Researcher: The target is a RelE/ParE family toxin from a Parabacteroides type II toxin-antitoxin system: MVTHLDWSAKARRNLNQIFVYYKKKSGQAAVRLFNKILDEAETLLIFPEAGKIEPLGEDMQICYRSLVIEKHFKLIYYSKNDAIRIVAIWDCRRNPSSFKQFVGK

The starting binder is a nanobody: EVQLQESGGGLVQAGGSLRLSCAASGRTFRIFSIGWFRQAPGKEREFVAEIVLLIGEKYYADSVKGRFTISRDNAKNTVYLQMNSLKPEDTAVYYCAAKGRDNLDYDYWGQGTQVTVSS

Predicted complex (target, then binder):
């Protein structure tokens, strides 16, 4: 049974970068997006397989899943024991060839 | 409900330092950020510092930049305000407050702790 979210250091840095970027445009928009990302991540405590198996990570050692948030962000995660490990927040507008390096680090 | 308790206030000489603590209890998983405010007698309450808990992003009022540092203890629901190079104009009651994720307002407030900086 999944009991908690485990945010990696990389995922926290990704979230920080997103927050700071949007805050330059609108503080309200930045907080709304921040909360949307957290709320979507929390649904994984109930529905751990809500994200699709990530095609760009198919041949990696870990079976990564992704949950699309706000059209172009992907929350990259996998299940580990009783936790959901959130490893990165990927921007789908980036070159797909950099995915494995971005997530695998 | 979120409950906040400040500690660490006191009397200190100008140029000295104090560290304030804000312990959060209750439904803390719904907190977006914790901030510090201060109110001197006869003045309006003013913002001092804020930290966004998950990501650690920090904000400071101009009057305290370079002298005050906000931080958190990852293992505890506690936020700190390290106050260095204190001046008599820093004398105030210091409050910690929590901004909830739902309405983005500082809805939860501590009781306050007195900081007095003597010349």
């Amino acid at each position: 049974m999944v009991t908690h979210l485990d945010w990696s250091a990389k995922a926290r840095r990704n979230l920080n970068q997103i927050f700071v970027y949007y805050k330059k445009k609108s503080g309200q928009a930045a907080v709304r997006l921040f909360n949307k990302i957290l709320d979507e991540a929390e649904t994984l405590l109930i529905f751990p397989e809500a994200g699709k198996i990530e095609p760009l990570g198919e041949d990696m050692q870990i079976c990564y899943r992704s949950l699309v948030i706000e059209k172009h962000f992907k929350l990259i995660y996998y299940s580990k024991n009783d936790a959901i490990r959130i490893v990165a927040i990927w921007d789908c507008r980036r070159n797909p060839s950099s995915f494995k390096q971005f997530v695998g680090k | 409900e979120v409950q906040l308790q400040e500690s660490g206030g006191g009397l200190v000489q100008a140029g000295g330092s104090l560290r304030l603590s804000c312990a959060a209890s209750g439904r803390t998983f719904r907190i977006f950020s914790i901030g510090w405010f201060r109110q001197a007698p006869g003045k309006e309450r003013e913002f001092v510092a804020e930290i966004v808990l998950l990501i650690g992003e920090k904000y400071y009022a101009d009057s305290v930049k370079g002298r005050f540092t906000i931080s958190r203890d990852n293992a505890k629901n506690t936020v700190y305000l390290q106050m260095n190079s204190l001046k008599p104009e820093d004398t105030a009651v210091y409050y910690c407050a929590a901004k909830g994720r739902d309405n983005l307002d500082y809805d939860y407030w501590g009781q306050g702790t007195q900081v007095t900086v003597s010349s």

Where does it sit?

Modeller: On a mostly helical surface, where target W7, L15, F19, V31, F34 and L38 offer hydrophobic contacts and N16, K23, N35, D39 and E42 offer polar ones. Numbering is sequential along each chain, not by an antibody scheme. Every structure and binding outcome here is computed, not measured.

Researcher: L54 in CDR2 rests against target W7, L15, F34 and L38. Does binding drop with L54R?

Modeller: Yes, predicted binding drops sharply, and the mutant has no reliable placement. Burying a charge among those hydrophobic side chains is probably too costly.

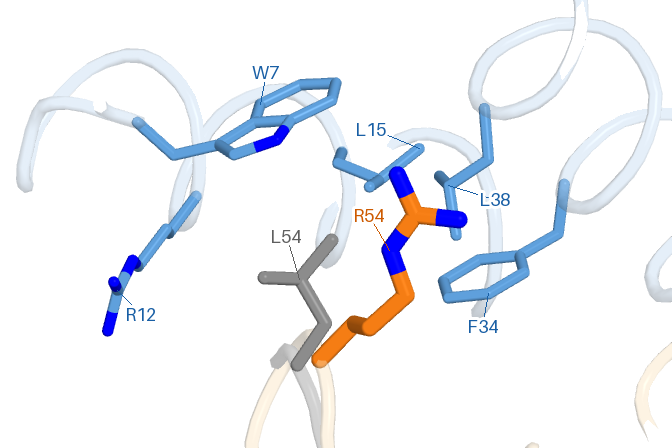
L54R overlaid on the earlier pose, with the old side chain gray, the new one orange, and target W7, R12, L15, F34 and L38 blue. These views use one predicted model apiece and draw its polar contacts as dashes; the description keeps to bonds found in a majority of the models.

Researcher: G56 in CDR2 has no stable target contact. Is G56D better, worse or a tie?

Modeller: Better in the predictions, so it becomes the baseline. D56 makes no lasting contact either, but binder Y59 gains a hydrogen bond to target K23, while binder L54 loses target F34. Any benefit seems indirect.

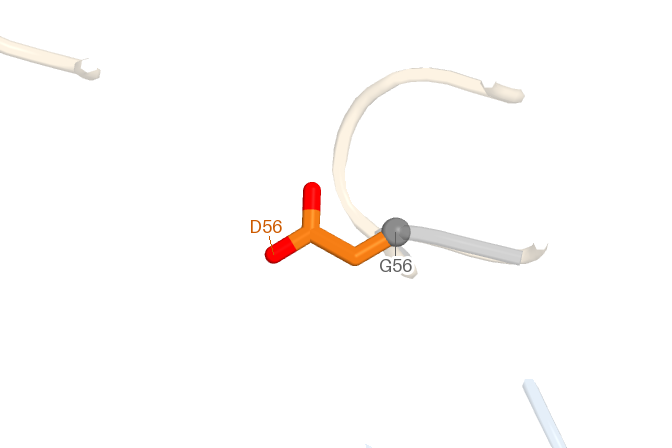
G56D, with no target residue near enough to draw.

Researcher: F32 in CDR1 touches target F19, V31 and F34. E57 in CDR2 hydrogen-bonds to target N16 and touches F19, while N103 in CDR3 has no regular partner. How does F32N/E57R/N103A compare?

Modeller: It is predicted to underperform the baseline badly. No convincing complex emerges, and this mutant alone cannot separate the replacements.

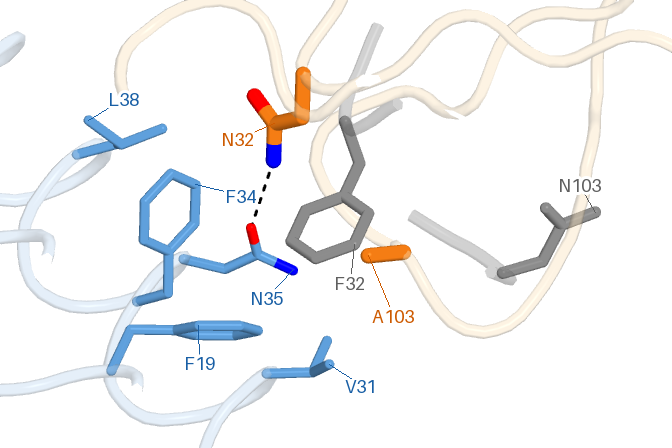
F32N and N103A with target F19, V31, F34, N35 and L38.

Researcher: How does F32N alone, replacing that ring against target F19, V31 and F34, alter recognition?

Modeller: Predicted recognition worsens greatly, with no dependable pose. In this baseline, a small polar amide probably cannot make up for the ring's hydrophobic contact.

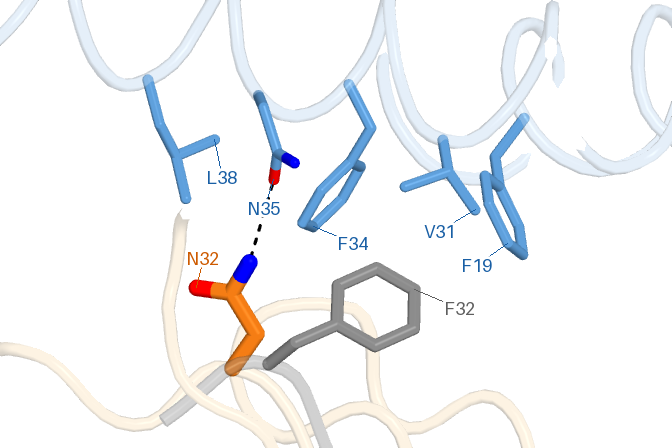
F32N with target F19, V31, F34, N35 and L38.

Researcher: Y59 in CDR2 hydrogen-bonds to target K23. In CDR3, R101 hydrogen-bonds to target N35, touches L38 and forms salt bridges with D39 and E42, while binder L104 meets target V31. Is Y59S/R101H/L104S an upgrade?

Modeller: No, it is a large predicted downgrade, without a credible pose. Shortening these side chains together may remove too much of the interface.

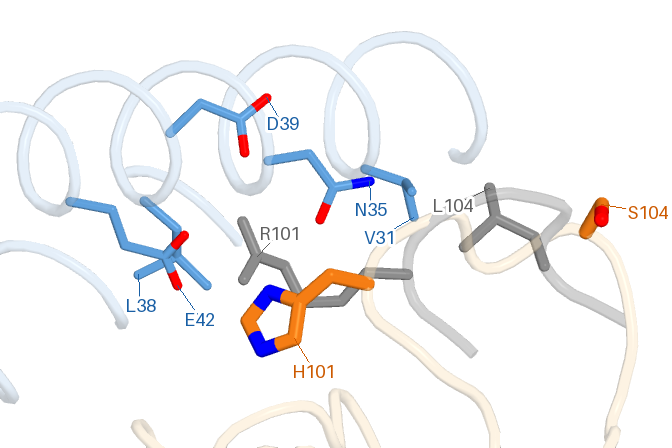
R101H and L104S with target V31, N35, L38, D39 and E42.

Researcher: Neither K99 nor N103 in CDR3 consistently touches the target. Does binding drop with K99M/N103A?

Modeller: Yes, predicted binding falls steeply and the placement becomes uncertain. The contacts don't explain why.

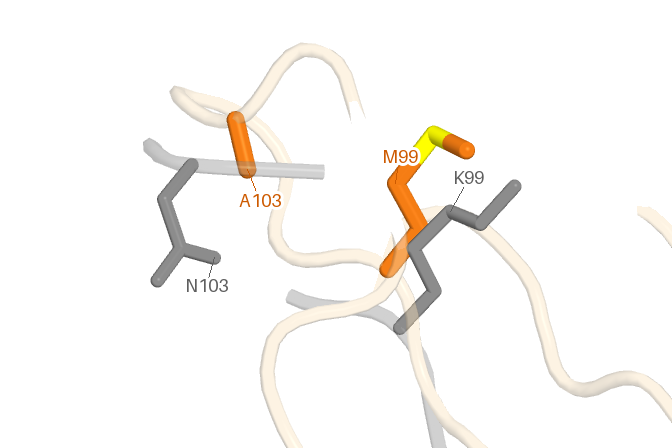
K99M and N103A, with no target residue near enough to draw.

Researcher: Binder F32 lies against target F19, V31 and F34, while G100 and N103 in CDR3 lack stable contacts. Is F32N/G100T/N103A better, worse or a tie?

Modeller: Better, as modelled, and all three join the baseline. N32 touches target F34 and hydrogen-bonds to N35. T100 grazes target N35, and A103 grazes V31 and N35. Binder R101 loses some hydrogen bonding to target N35, and binder Y59 its bond to K23. Since F32N alone fares badly, the CDR3 replacements may reshape the loop to suit it.

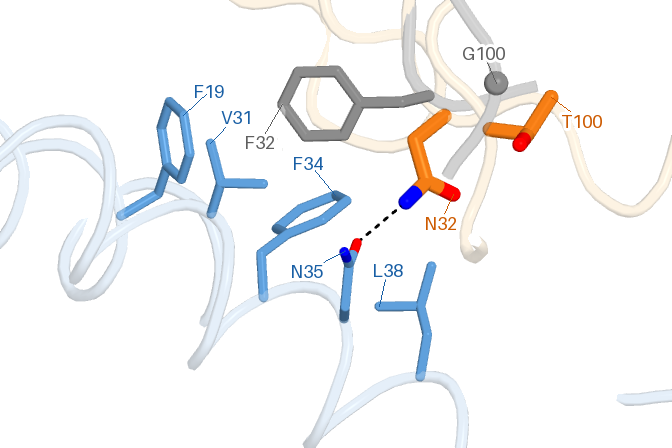
F32N and G100T with target F19, V31, F34, N35 and L38.

Researcher: Binder E57 now hydrogen-bonds to target N16 and touches V20. How does E57R compare?

Modeller: It is predicted to roughly match the baseline, so E57 stays. Arginine keeps both contacts, suggesting that reach and hydrogen bonding matter more here than charge.

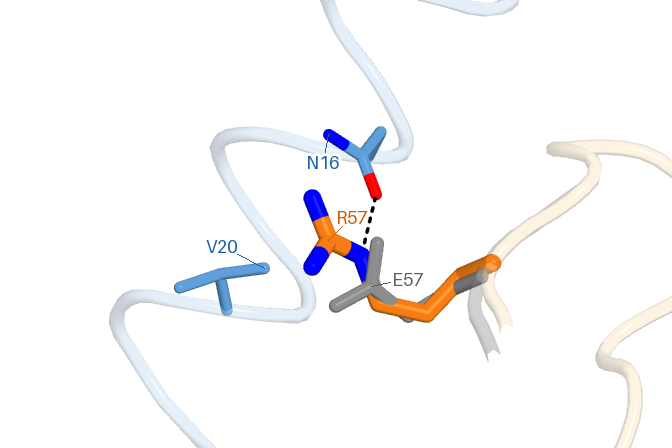
E57R with target N16 and V20.

Researcher: Binder N32 contacts target F34 and N35. Binder L54 meets target W7, R12, L15 and L38, and binder Y59 meets F19 and K23. How does N32Q/L54V/Y59F alter recognition?

Modeller: Modelled recognition is far worse, with no trustworthy pose. Each replacement is conservative, but a longer amide, a shorter hydrophobe and a missing hydroxyl may together spoil the fit.

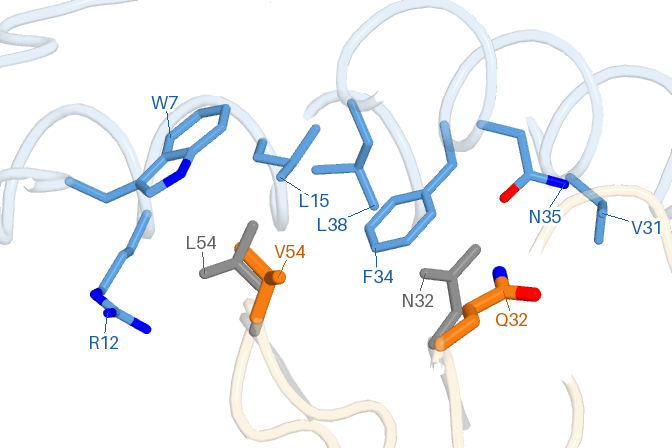
L54V and N32Q with target W7, R12, L15, V31, F34, N35 and L38.

Researcher: F29 in CDR1 has no stable contact, binder E57 meets target N16 and V20, and binder Y59 meets F19 and K23. Is F29S/E57R/Y59T an upgrade?

Modeller: No, it is a predicted sideways move, and the baseline stays. S29 and T59 make no lasting contact, while R57 touches target F19 and approaches the similarly charged K23. The tyrosine ring appears dispensable here.

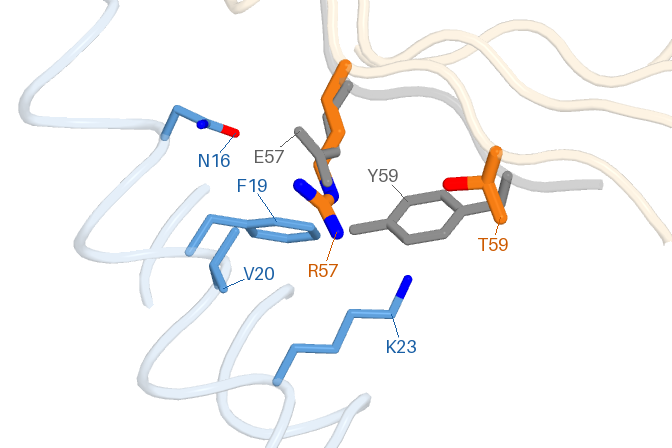
E57R and Y59T with target N16, F19, V20 and K23.

Researcher: Binder Y59 leans on target F19 and K23, and binder K99 has no regular partner. Does binding drop with Y59T/K99M?

Modeller: No, predicted binding climbs, and both are carried forward. T59 hydrogen-bonds to target K23, M99 touches target V31, and binder E50 gains a salt bridge with K23. A hydroxyl plausibly suits the lysine, and methionine the valine, though neither replacement is isolated.

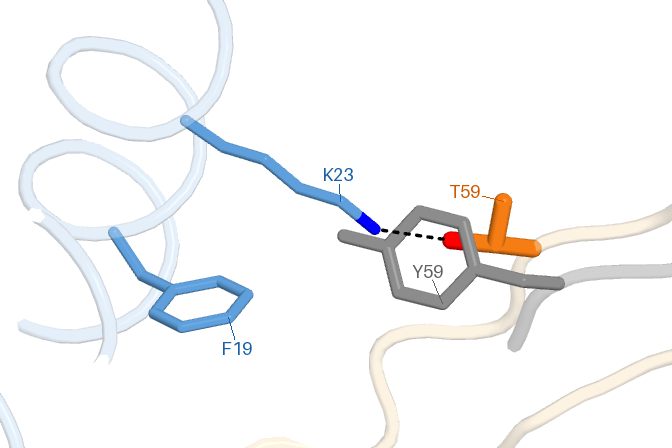
Y59T with target F19 and K23.

Researcher: Binder E57 contacts target N16, F19 and V20, with binder T59 on K23 and M99 on V31 as just described. Is E57D/T59Y/M99A better, worse or a tie?

Modeller: Much worse in the predictions, with no settled pose. Aspartate and alanine may fall short of their partners, while tyrosine reverses a replacement from the last gain.

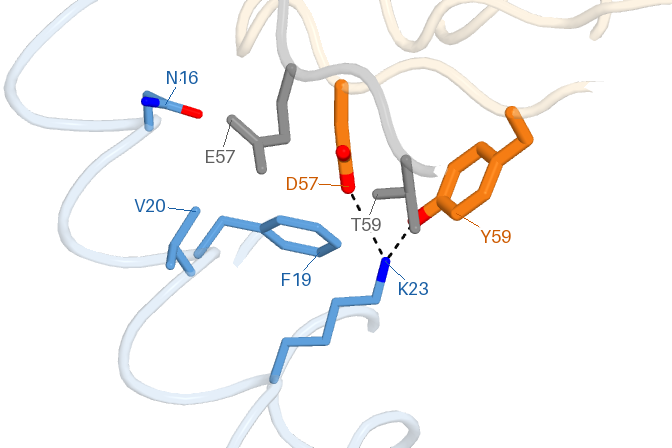
E57D and T59Y with target N16, F19, V20 and K23.

Researcher: R30 in CDR1 forms a salt bridge with target E42. Binder E57 meets target N16, F19 and V20, and binder L104 meets Q28, V31 and R32. How does R30H/E57Q/L104H compare?

Modeller: It is expected to underperform the baseline by far, and cannot be placed reliably. Losing a charge pair and a hydrophobic contact together could be responsible.

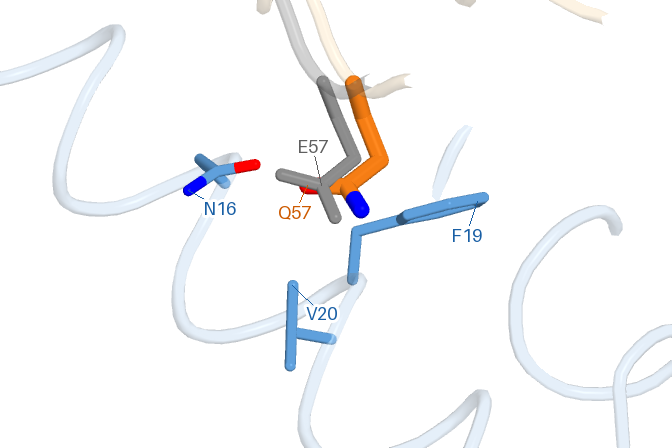
E57Q with target N16, F19 and V20.

Researcher: I55 in CDR2 nestles among target R12, L15, N16, F19 and F34. How does I55W alter recognition?

Modeller: Predicted recognition worsens severely, leaving no convincing complex. Tryptophan is also hydrophobic, so its bulk or shape is the likely problem.

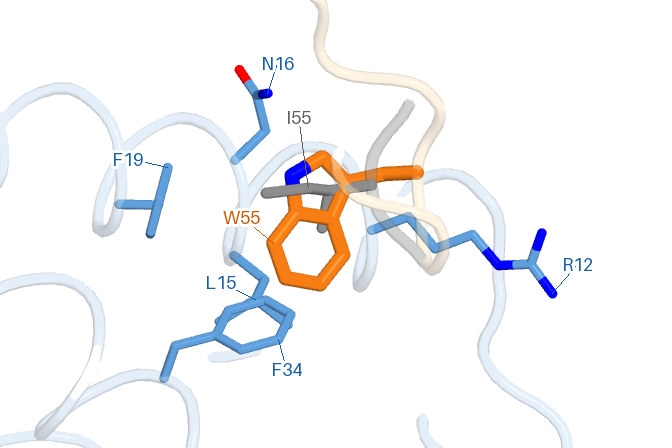
I55W overlaid on the earlier pose, with target R12, L15, N16, F19 and F34.

Researcher: Binder N32 touches target F34 and hydrogen-bonds to N35, while binder L54 meets target W7, R12, F34 and L38. Is N32F/L54F an upgrade?

Modeller: No, it is a large computed downgrade. F32 contacts target F19, V31 and F34, and F54 keeps leucine's partners and adds target L15. However, binder R30, V52 and M99 lose target E42, F34 and V31, respectively. The rings may make their contacts by displacing other parts of the interface.

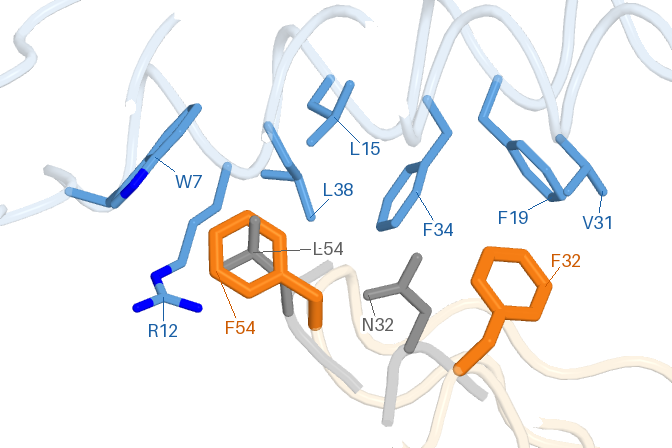
L54F and N32F with target W7, R12, L15, F19, V31, F34 and L38.

Researcher: Binder I55 sits among target R12, L15, N16, F19 and F34. Binder T59 bonds to target K23, and binder R101 engages N35, L38, D39 and E42. Does binding drop with I55T/T59D/R101Y?

Modeller: Yes, modelled binding drops heavily, with no clear placement. Making position 55 more polar while removing the salt bridges may be too costly, but the effects cannot be separated.

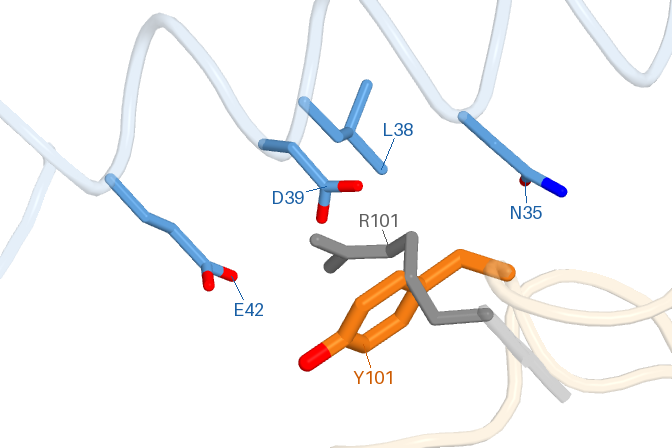
R101Y overlaid on the earlier pose, with target N35, L38, D39 and E42.

Researcher: In CDR2, E50 pairs with target K23, and V52 touches target F19 and F34. Binder R101 has its salt bridges to target D39 and E42. Is E50A/V52A/R101S better, worse or a tie?

Modeller: Better by prediction, making it the baseline. A50 brushes target V31, A52 keeps F19 and F34, and S101 hydrogen-bonds to target E42. Framework F47 gains target Q28. The salt bridges from binder E50, R101 and R30 all go, so smaller side chains may compensate by allowing a better fit.

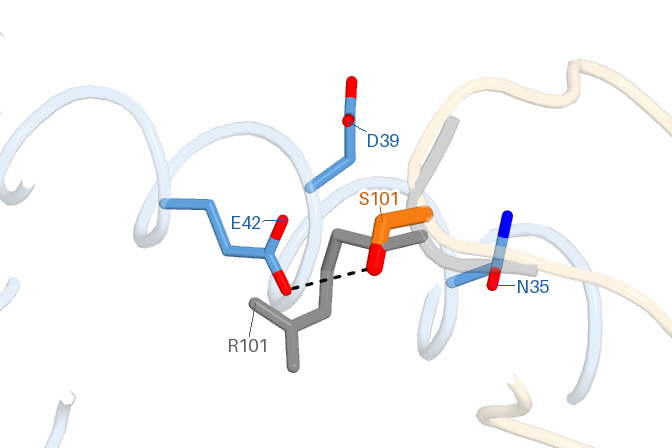
R101S, with the old binder overlaid on the new pose, beside target N35, D39 and E42.

Researcher: Binder A52 touches target F19 and F34, binder L54 meets W7, F34 and L38, and binder I55 meets R12, L15, F19 and F34. How does A52L/L54M/I55Y compare?

Modeller: It is predicted to fall far below the baseline, without a reliable pose. The added bulk probably crowds this patch, consistent with I55W.

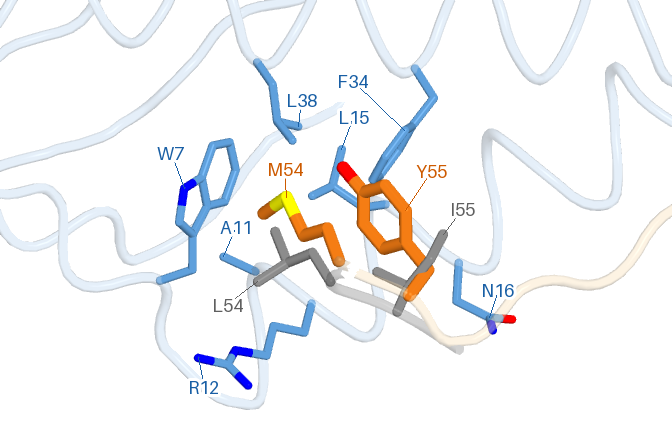
I55Y and L54M overlaid on the earlier pose, with target W7, A11, R12, L15, N16, F34 and L38.

Researcher: Which design is best overall?

Modeller: The one carrying F32N/E50A/V52A/G56D/Y59T/K99M/G100T/R101S/N103A, which has a confidently modelled interface and is predicted to bind far better than the start: EVQLQESGGGLVQAGGSLRLSCAASGRTFRINSIGWFRQAPGKEREFVAAIALLIDEKTYADSVKGRFTISRDNAKNTVYLQMNSLKPEDTAVYYCAAMTSDALDYDYWGQGTQVTVSS

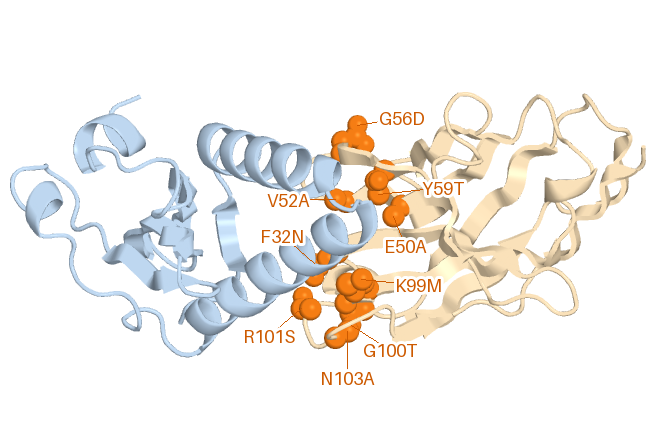
The final complex, with the target pale blue, the binder pale orange, and side chains that differ from the start as orange spheres.

Researcher: What does this target want from a binder?

Modeller: The predictions favor compact aliphatic side chains in CDR2, with A52, L54 and I55 covering target W7, L15, F19, F34 and L38. Around them they favor polar partners: binder N32 and the CDR3 backbone for target N35, binder S101 for target E42, and a long hydrogen-bonding side chain at binder position 57 for target N16. Threonine at binder position 59 fits beside target K23.

They disfavor arginine at binder position 54, tryptophan at 55, and combinations that add bulk around that patch. They also favor keeping replacements in their groups: N32 is part of a gain alongside T100 and A103, but costly alone.